# Shaping a minibinder against deoxycytidylate deaminase

An arginine, long and positively charged, sits beside a patch of leucines, isoleucine and methionine on deoxycytidylate deaminase, the enzyme that converts dCMP to dUMP. This mix of charge and grease is the site facing our 83-residue minibinder.

Target sequence: MTLAVRPDWDTWAMGIAQAVSTRGDCTRRQVGAVLLDGAHRVIGCGYNGGPRGGESCLAGECPRGRHYRYGEPHAYSVPERESDRVEWTPGRCACGRPWPCPEAVAPGSSYDTGPGMCVAVHAEMNALLDVSDRSRLVGATMYITEQPCGGCLKILKNTEIQTFVWPGGRIG

Starting binder: GRHRRRMNKKAVKKLLKDLEEEAEKLPPEARKELRRIIEEMKANIDDPYRFYTLMFQAFHIIAEHGDDDELKQLIDEFLDIYQ

Predicted starting complex, target first:
Amino acid sequence: MTLAVRPDWDTWAMGIAQAVSTRGDCTRRQVGAVLLDGAHRVIGCGYNGGPRGGESCLAGECPRGRHYRYGEPHAYSVPERESDRVEWTPGRCACGRPWPCPEAVAPGSSYDTGPGMCVAVHAEMNALLDVSDRSRLVGATMYITEQPCGGCLKILKNTEIQTFVWPGGRIG
Amino acid sequence: GRHRRRMNKKAVKKLLKDLEEEAEKLPPEARKELRRIIEEMKANIDDPYRFYTLMFQAFHIIAEHGDDDELKQLIDEFLDIYQ
Repeated sequence: MTLAVRPDWDTWAMGIAQAVSTRGDCTRRQVGAVLLDGAHRVIGCGYNGGPRGGESCLAGECPRGRHYRYGEPHAYSVPERESDRVEWTPGRCACGRPWPCPEAVAPGSSYDTGPGMCVAVHAEMNALLDVSDRSRLVGATMYITEQPCGGCLKILKNTEIQTFVWPGGRIG
Repeated sequence: GRHRRRMNKKAVKKLLKDLEEEAEKLPPEARKELRRIIEEMKANIDDPYRFYTLMFQAFHIIAEHGDDDELKQLIDEFLDIYQ
């Protein structure tokens, strides 16, 4: 017999962010974020991707996500290193050109600036944009399924959001 | 948010003007890059997805080189265009 164990708020909210992340519109990573107010109500959530009807990385409309060697039909991860190649279509980029593709973006390159930047809006930013009453950001906690980058943290810390939580880390 | 984007055109014009003023305060290379981003934002006002992506890039530059109080004000202005 097992009694139902209610997760604490952080575990519960991270579970919501994880569910949100399954909609991530990126061939390389899927991230989810959720904002809770001080009373632990969900006030907004977002995954990496564009607005409805806009560009889609999974549909091949993202320069960064279009050019990779590893194109398994059911996998949305790509090798982050040349040595991690898996041959599904030997010697070809997902775009049809020979591999290595001159249009491919190097692993570790910026998602946010420069040639081959990702067209998807970050999960953190989409969660922020989802909040209809910005006054509820005061004292809010953002839960993110991956560690936010330093740039994202600099931006988010300049909002009224008080606390940021991700696997293995917390600020505020 | 992610599923609904409505932009107040008056607020967008104010945001873009304030971004231009901020760009003039930045070091030369950051100023050049932010100016380019602002011109791309102007060209994409009717494409919320691209506009938001460009705004995020602008915020990254300002966060790296600018004043936090001004960044906070610009973020507040940005959030107002989606209400």

All structures and outcomes here come from computation, not from experiment.

At the start, the binder's third helix runs from Tyr49, by the target's Pro51, through Phe56, on its Met125, to Ala63, at its Lys154. The fourth helix meets the target's Asn158 and that arginine, Arg134. Each mutant is built on the running best and compared with it.

## 1. Positions 49, 71 and 79

The binder receives three replacements: Tyr49 to Arg, Leu71 to Gln and Leu79 to Val. The predicted outcome for binding is a decline.

Tyr49 lies against the target's Pro51 loop and hydrogen-bonds to the backbone of its Val119 and Ala120. Arginine reaches instead for the target's Gly53, Gly54 and Glu61. Gln71 swaps packing on the target's Asn158 for a hydrogen bond, and Val79 leaves the target's Leu128 and Arg134 for Leu129. The binder shifts position, and the new polar contacts apparently fail to repay the lost fit.

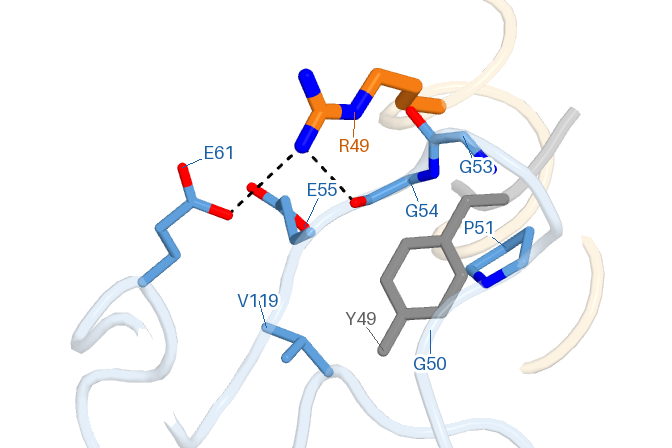
Tyr49 to Arg, with the old side chain gray, the new one orange and target residues, including Pro51, Glu61 and Val119, blue. Dashes in these pictures mark polar contacts in a single prediction; a bond that most other predictions lack is treated as absent in the text.

## 2. Positions 1 and 52

With Gly1 to Ser and Tyr52 to Arg, predicted binding surpasses that of the running best.

Position 1 loses only a faint touch on the target's Asp130. In the third helix, Arg52 gives up tyrosine's contact with the target's Val121 but keeps Leu129, which its long carbon stem can cover. The binder's Phe56 picks up both of those residues, while Tyr49 loses some contacts. Better seating of this helix may explain the gain. Both replacements carry forward.

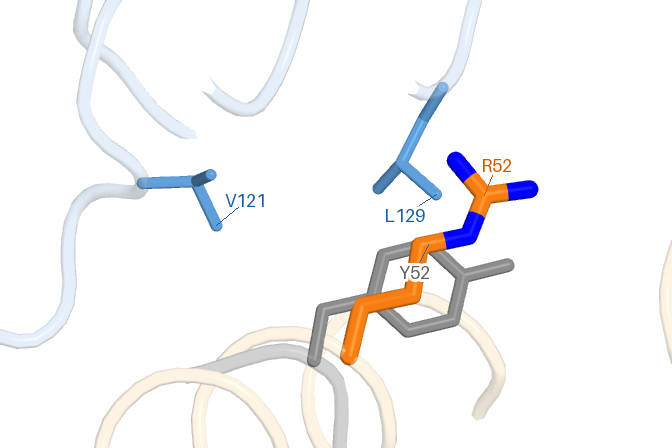
Tyr52 to Arg, beside the target's Val121 and Leu129.

## 3. Positions 2, 68 and 75

Arg2 to Asn, Asp68 to Glu and Ile75 to Val are evaluated together, and the computed call is unfavorable.

Asn2 loses a marginal contact with the target's Asp130. Glu68 keeps aspartate's charge but not its salt bridge to the target's Lys154. Val75, a carbon shorter than isoleucine, holds the target's Asn158 but lets go of Ile155. The binder's Lys72 also loses its salt bridge to the target's Glu160, so the fourth helix seems to loosen in several places.

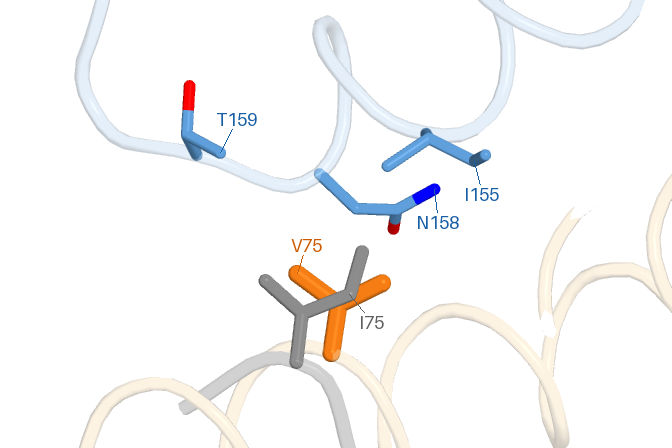
Ile75 to Val, with the target's Ile155, Asn158 and Thr159.

## 4. Positions 33, 36, 57 and 80

Glu33 to Met, Arg36 to Leu, Gln57 to Ser and Asp80 to Phe are predicted to make the binder far less potent than the running best.

In the second helix, Met33 gains the target's Thr113, while Leu36 loses a slight touch on its Met117. Ser57 is too short to rest on that methionine as glutamine does. Phe80 cannot replace aspartate's salt bridge with the target's Arg134. These last two losses are plausible causes, though neither is isolated.

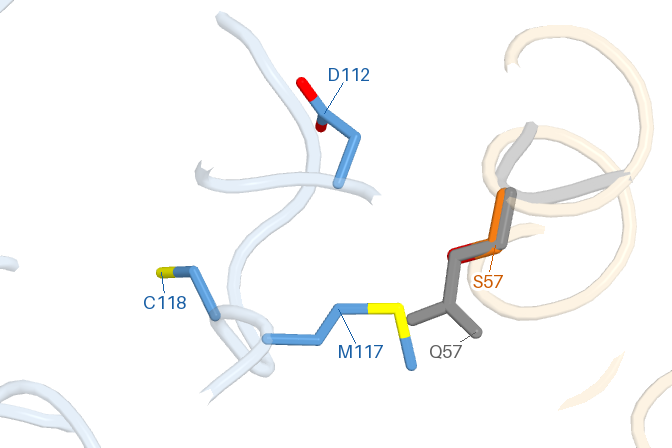
Gln57 to Ser, near the target's Asp112 and Met117.

## 5. Positions 50, 56, 71 and 78

Arg50 to Glu, Phe56 to His, Leu71 to Gln and Phe78 to Val: a much worse binder, by prediction.

Reversing the charge at 50 breaks a salt bridge with the target's Glu55. His56 trades the target's Leu129 for His122 and sets a polar ring against its greasy Val121 and Met125. Val78 only grazes Leu129, where phenylalanine makes full contact, and Gln71 again hydrogen-bonds to the target's Asn158. Lost charge pairing and a more polar core could both contribute.

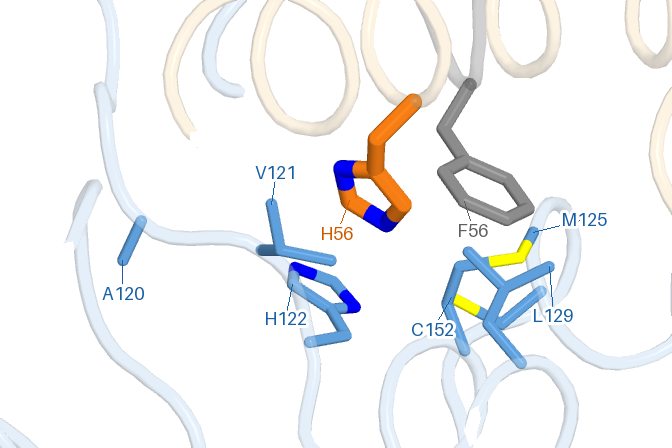
Phe56 to His, among the target's Val121, His122, Met125 and Leu129.

## 6. Positions 2, 72 and 76

With Arg2 to Asn, Lys72 to Arg and Asp76 to Asn, the binder is expected to grip the target better.

Arg72 keeps lysine's contacts with the target's Asn158 and Glu160, and its broad tip adds hydrogen bonds to the backbone of Lys157 and Thr159, a plausible source of the gain. Asn76 gives up a salt bridge to the target's Arg134 but stays against it, and the binder's Asp80 moves closer. Asn2 makes no lasting contact, and Arg50 loses the target's Glu55. All three replacements are kept.

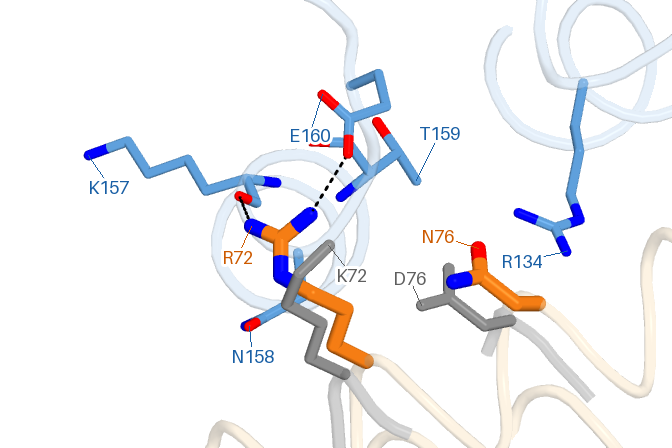
Lys72 to Arg and Asp76 to Asn, with the target's Arg134, Lys157, Thr159 and Glu160.

## 7. Positions 59, 63 and 68

The next changes are Phe59 to Tyr, Ala63 to Trp and Asp68 to Glu. The modelled result is a steep decline in binding.

In the running best, Phe59 rests on the target's Ile155, little Ala63 sits against its Lys154, and Asp68 brushes its Asn158. The mutant cannot be placed reliably, so its contacts are unknown. Tryptophan may crowd a close approach, or tyrosine's hydroxyl may lack a partner.

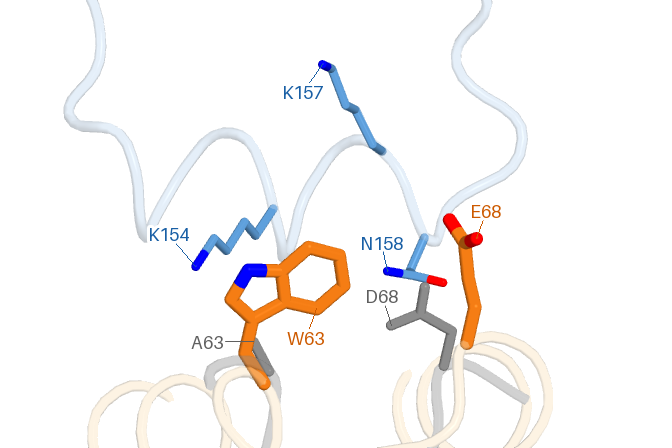
Ala63 to Trp and Asp68 to Glu, laid onto the earlier design's pose by the target's Lys154, Lys157 and Asn158.

## 8. Positions 49 and 72

With Tyr49 to Met and Arg72 to Leu, predicted binding trails the running best by a wide margin.

Again no trustworthy arrangement emerges. Methionine lacks the ring that lies on the target's Pro51 and the hydroxyl that can bond to its Val119 backbone. Leucine cannot reproduce arginine's polar links to the target's Lys157, Thr159 and Glu160. Weakening both ends of the interface at once may be too much.

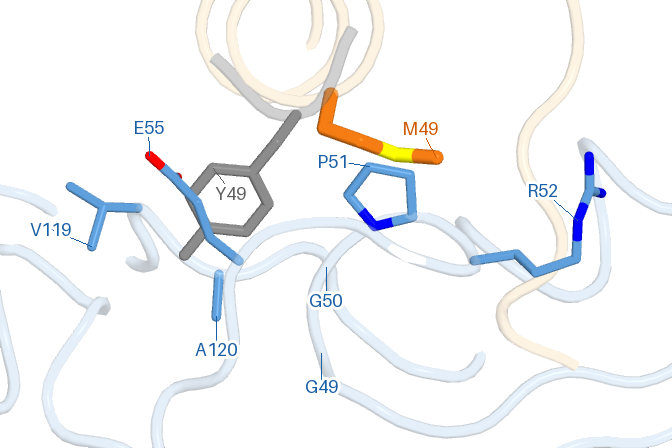
Tyr49 to Met, laid onto the earlier design's pose near the target's Pro51, Val119 and Ala120.

## 9. Positions 56 and 75

Phe56 to Val and Ile75 to Val are assessed as a pair, and the prediction is strongly unfavorable.

Phe56 spans the target's Val121, Met125 and Leu129, whereas valine here reaches only Met125. Val75 merely skims the target's Ile155 and Asn158, on which isoleucine sits firmly. Shrinking both side chains together probably leaves this version of the interface underfilled.

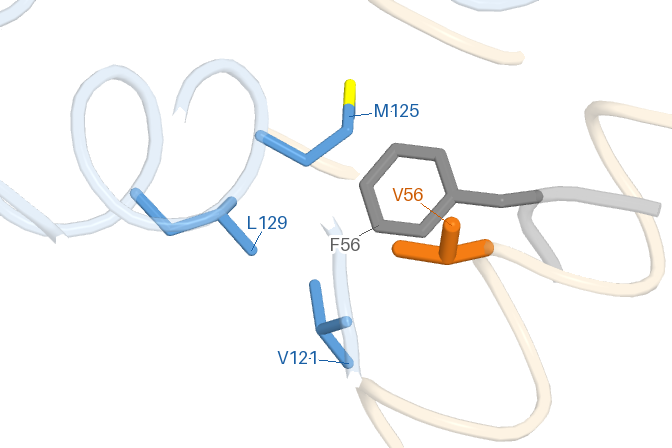
Phe56 to Val, facing the target's Val121, Met125 and Leu129.

## 10. Positions 80 and 83

Asp80 to Gln and Gln83 to Asn leave the binder far less potent than the running best, according to the model.

Asp80 both leans on the target's Arg134 and pairs with its charge, and neutral glutamine does neither. The binder's Asn76 loses that arginine too. Since the terminal Gln83 has only faint contacts to lose, the missing acid is the likelier cause, echoing mutant 4.

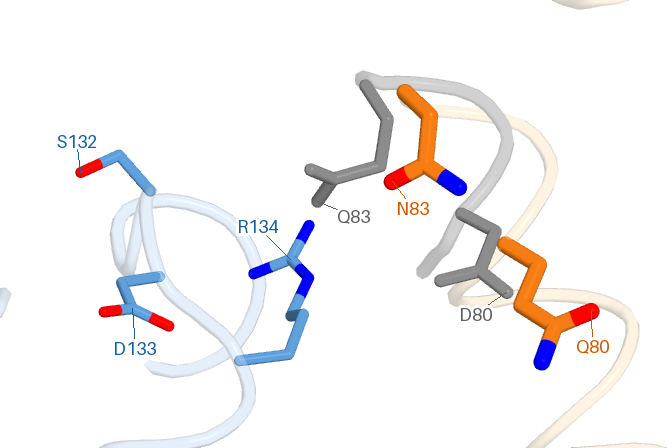
Asp80 to Gln and Gln83 to Asn, by the target's Ser132, Asp133 and Arg134.

## 11. Positions 4, 47 and 82

Arg4 to Met, Asp47 to Glu and Tyr82 to Asp: essentially no change in predicted binding.

Met4 drops a glancing contact with the target's Ser132, and loop position 47 stays clear of the target either way. Asp82 loses tyrosine's packing on the target's Leu129, and the binder's Arg72 loses its bridge to the target's Glu160. These contacts appear dispensable here. The running best stands.

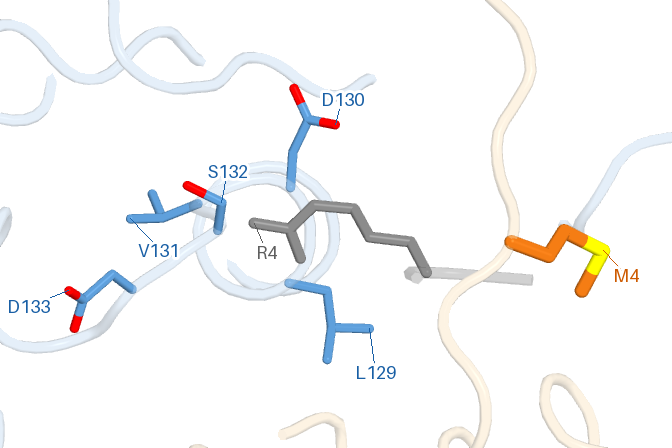
Arg4 to Met, near the target's Asp130 and Ser132.

## 12. Positions 3, 56, 59 and 78

With His3 to Leu, Phe56 to Val, Phe59 to Leu and Phe78 to Val, the binder's computed grip improves.

Leu3, like histidine, stays off the target. Val56 now meets the target's Val121 as well as Met125, Leu59 keeps its Ile155, and Val78 only brushes its Leu129. Elsewhere, the binder's Arg52 gains a hydrogen bond to the target's Asn126 backbone, Arg50 regains Glu55 and Leu71 reaches Lys154, although Arg72 loses Lys157 and Glu160.

Val56 also appears in mutant 9, so its effect seems to depend on its neighbours. Here Ile75 is intact, and trimming three rings together may let the helices settle differently. All four replacements carry forward.

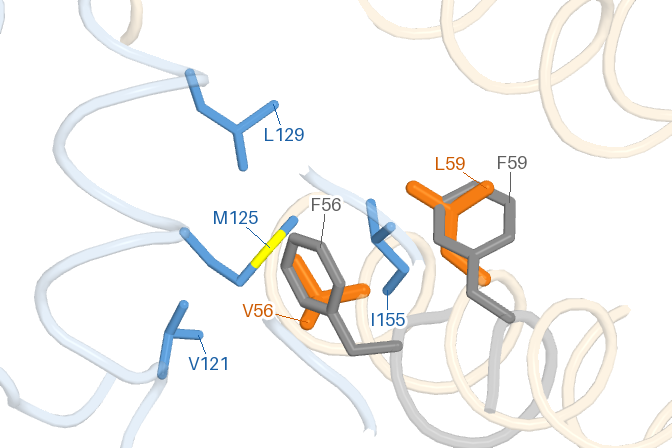
Phe56 to Val and Phe59 to Leu, with the target's Val121, Met125, Leu129 and Ile155.

## 13. Positions 70 and 72

The binder now takes Glu70 to Asp and Arg72 to Lys. The expected outcome is about the same binding.

Position 70 has no lasting contact before or after. Lys72 exchanges arginine's hydrogen bond and packing with the target's Asn158 for a salt bridge to its Glu160. Either positive side chain finds a partner, which may explain the tie. Neither replacement is kept.

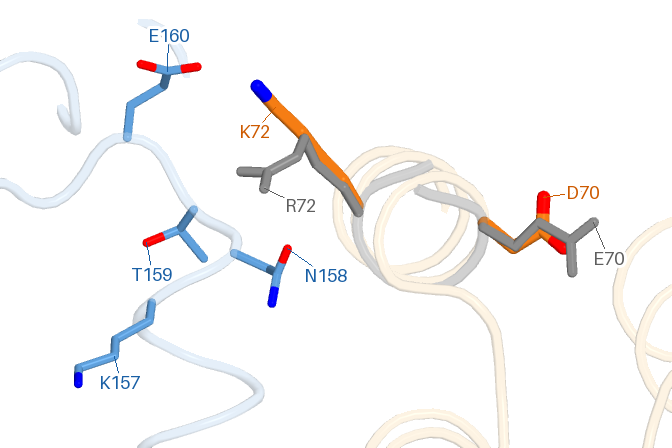
Arg72 to Lys and Glu70 to Asp, with the target's Asn158 and Glu160.

## 14. Positions 6 and 53

With Arg6 to Pro and Thr53 to Asn, modelled binding resembles that of the running best.

Loop position 6 stays away from the target. Asn53 keeps threonine's contact with the target's Val121 and adds a hydrogen bond to its Val119 backbone. That bond may only repay the cost of taking an amide out of water. The running best is unchanged.

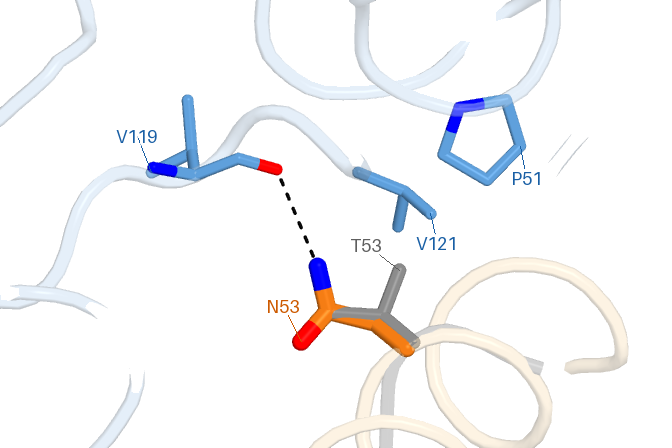
Thr53 to Asn, beside the target's Val119 and Val121.

## 15. Positions 49 and 75

For Tyr49 to Phe and Ile75 to Arg, the computed verdict is strongly unfavorable.

Phe49 preserves tyrosine's packing on the target's Pro51 and Arg52, so suspicion falls on position 75. Arginine there hydrogen-bonds to the target's Ile155 backbone and reaches Thr159, but abandons Asn158, as does the binder's Leu71. A long, charged side chain probably fits this greasy spot poorly.

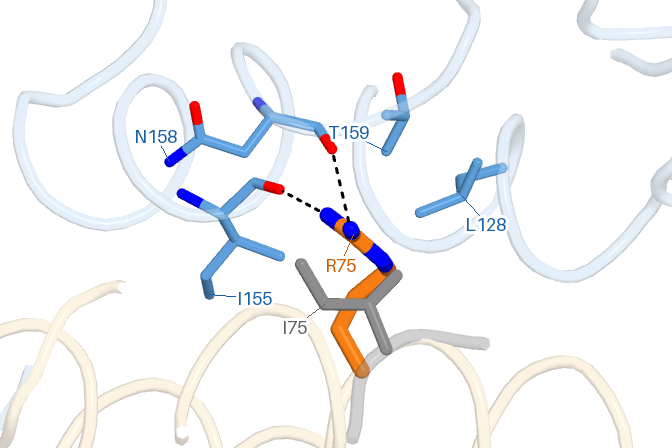
Ile75 to Arg, among the target's Leu128, Ile155, Asn158 and Thr159.

## 16. Positions 75 and 76

Ile75 to Val and Asn76 to Gly are predicted to leave the binder about as potent as the running best.

Val75 again only skims the target's Ile155 and Asn158, but the binder's Leu71 now reaches Ile155, perhaps compensating. Gly76 replaces side-chain packing on the target's Arg134 with a backbone hydrogen bond. Valine at 75 is thus tolerable in this setting, though the pair is not kept.

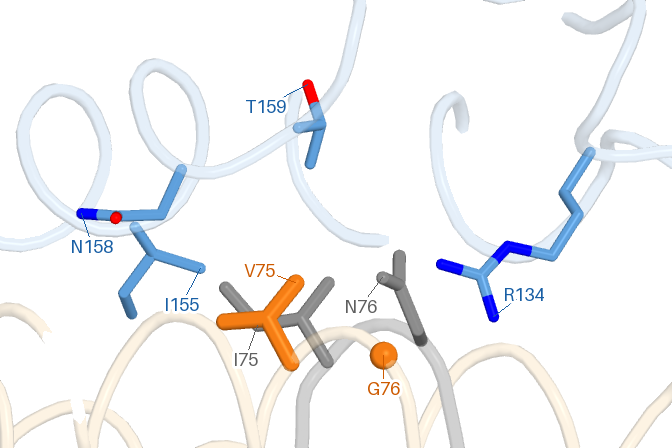
Ile75 to Val and Asn76 to Gly, with the target's Arg134, Ile155 and Asn158.

## 17. Positions 5, 59, 72 and 79

Arg5 to Leu, Leu59 to Trp, Arg72 to Thr and Leu79 to Asp: a far weaker binder in the prediction.

The original side chains rest on the target's Ser132, Ile155, Asn158 and the Leu128 and Arg134 pair, respectively. The mutant has no dependable placement, so explanations are guesses. Tryptophan may be too large, threonine too short, and aspartate costly to bury beside a leucine.

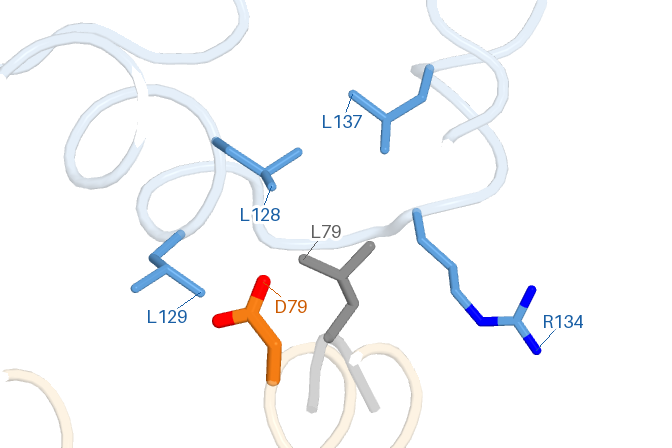
Leu79 to Asp, laid onto the earlier design's pose by the target's Leu128, Leu129, Arg134 and Leu137.

## What this target wants

The best design is mutant 12, which also inherits the replacements of mutants 2 and 6. It is predicted to bind far better than the start, with a confidently modelled interface.

Final binder: SNLRRRMNKKAVKKLLKDLEEEAEKLPPEARKELRRIIEEMKANIDDPYRFRTLMVQALHIIAEHGDDDELRQLINEVLDIYQ

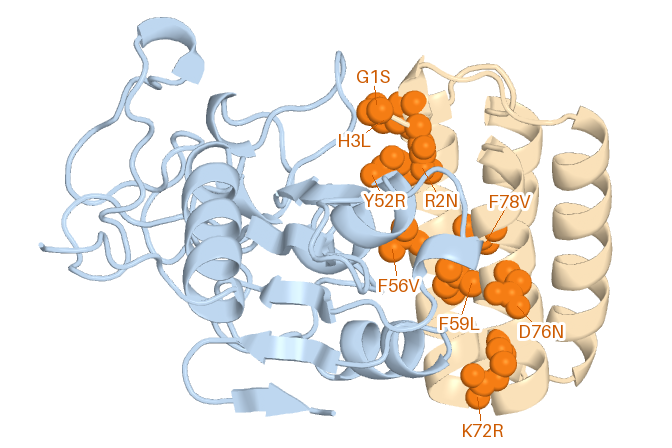
The whole final complex, target pale blue and binder pale orange, with side chains that differ from the start as orange spheres.

The predictions favor a nonpolar center of modest size. The binder's Val56 covers the target's Val121 and Met125, Leu59 and Ile75 meet its Ile155, Leu71 lies on its Lys154 and Asn158, and Leu79 rests on its Leu128. Smaller side chains at 56 and 75 are tolerated only in some combinations.

Around that center, they favor matched polar groups: Asp80 for the target's Arg134, Arg50 for its Glu55, Asp68 for its Lys154, Arg52 for its Asn126, and arginine or lysine at 72 near its Asn158 and Glu160. The binder's Tyr49 supplies a ring for the target's Pro51, and Gln57 the reach for its Met117.

The poorly scoring mutants warn against charge at binder positions 75 and 79, a polar ring at 56, extra bulk at 59 and 63, and losing the charges at 72 and 80. Every mutant combines replacements, so these are inferences about individual positions, and real binding remains untested.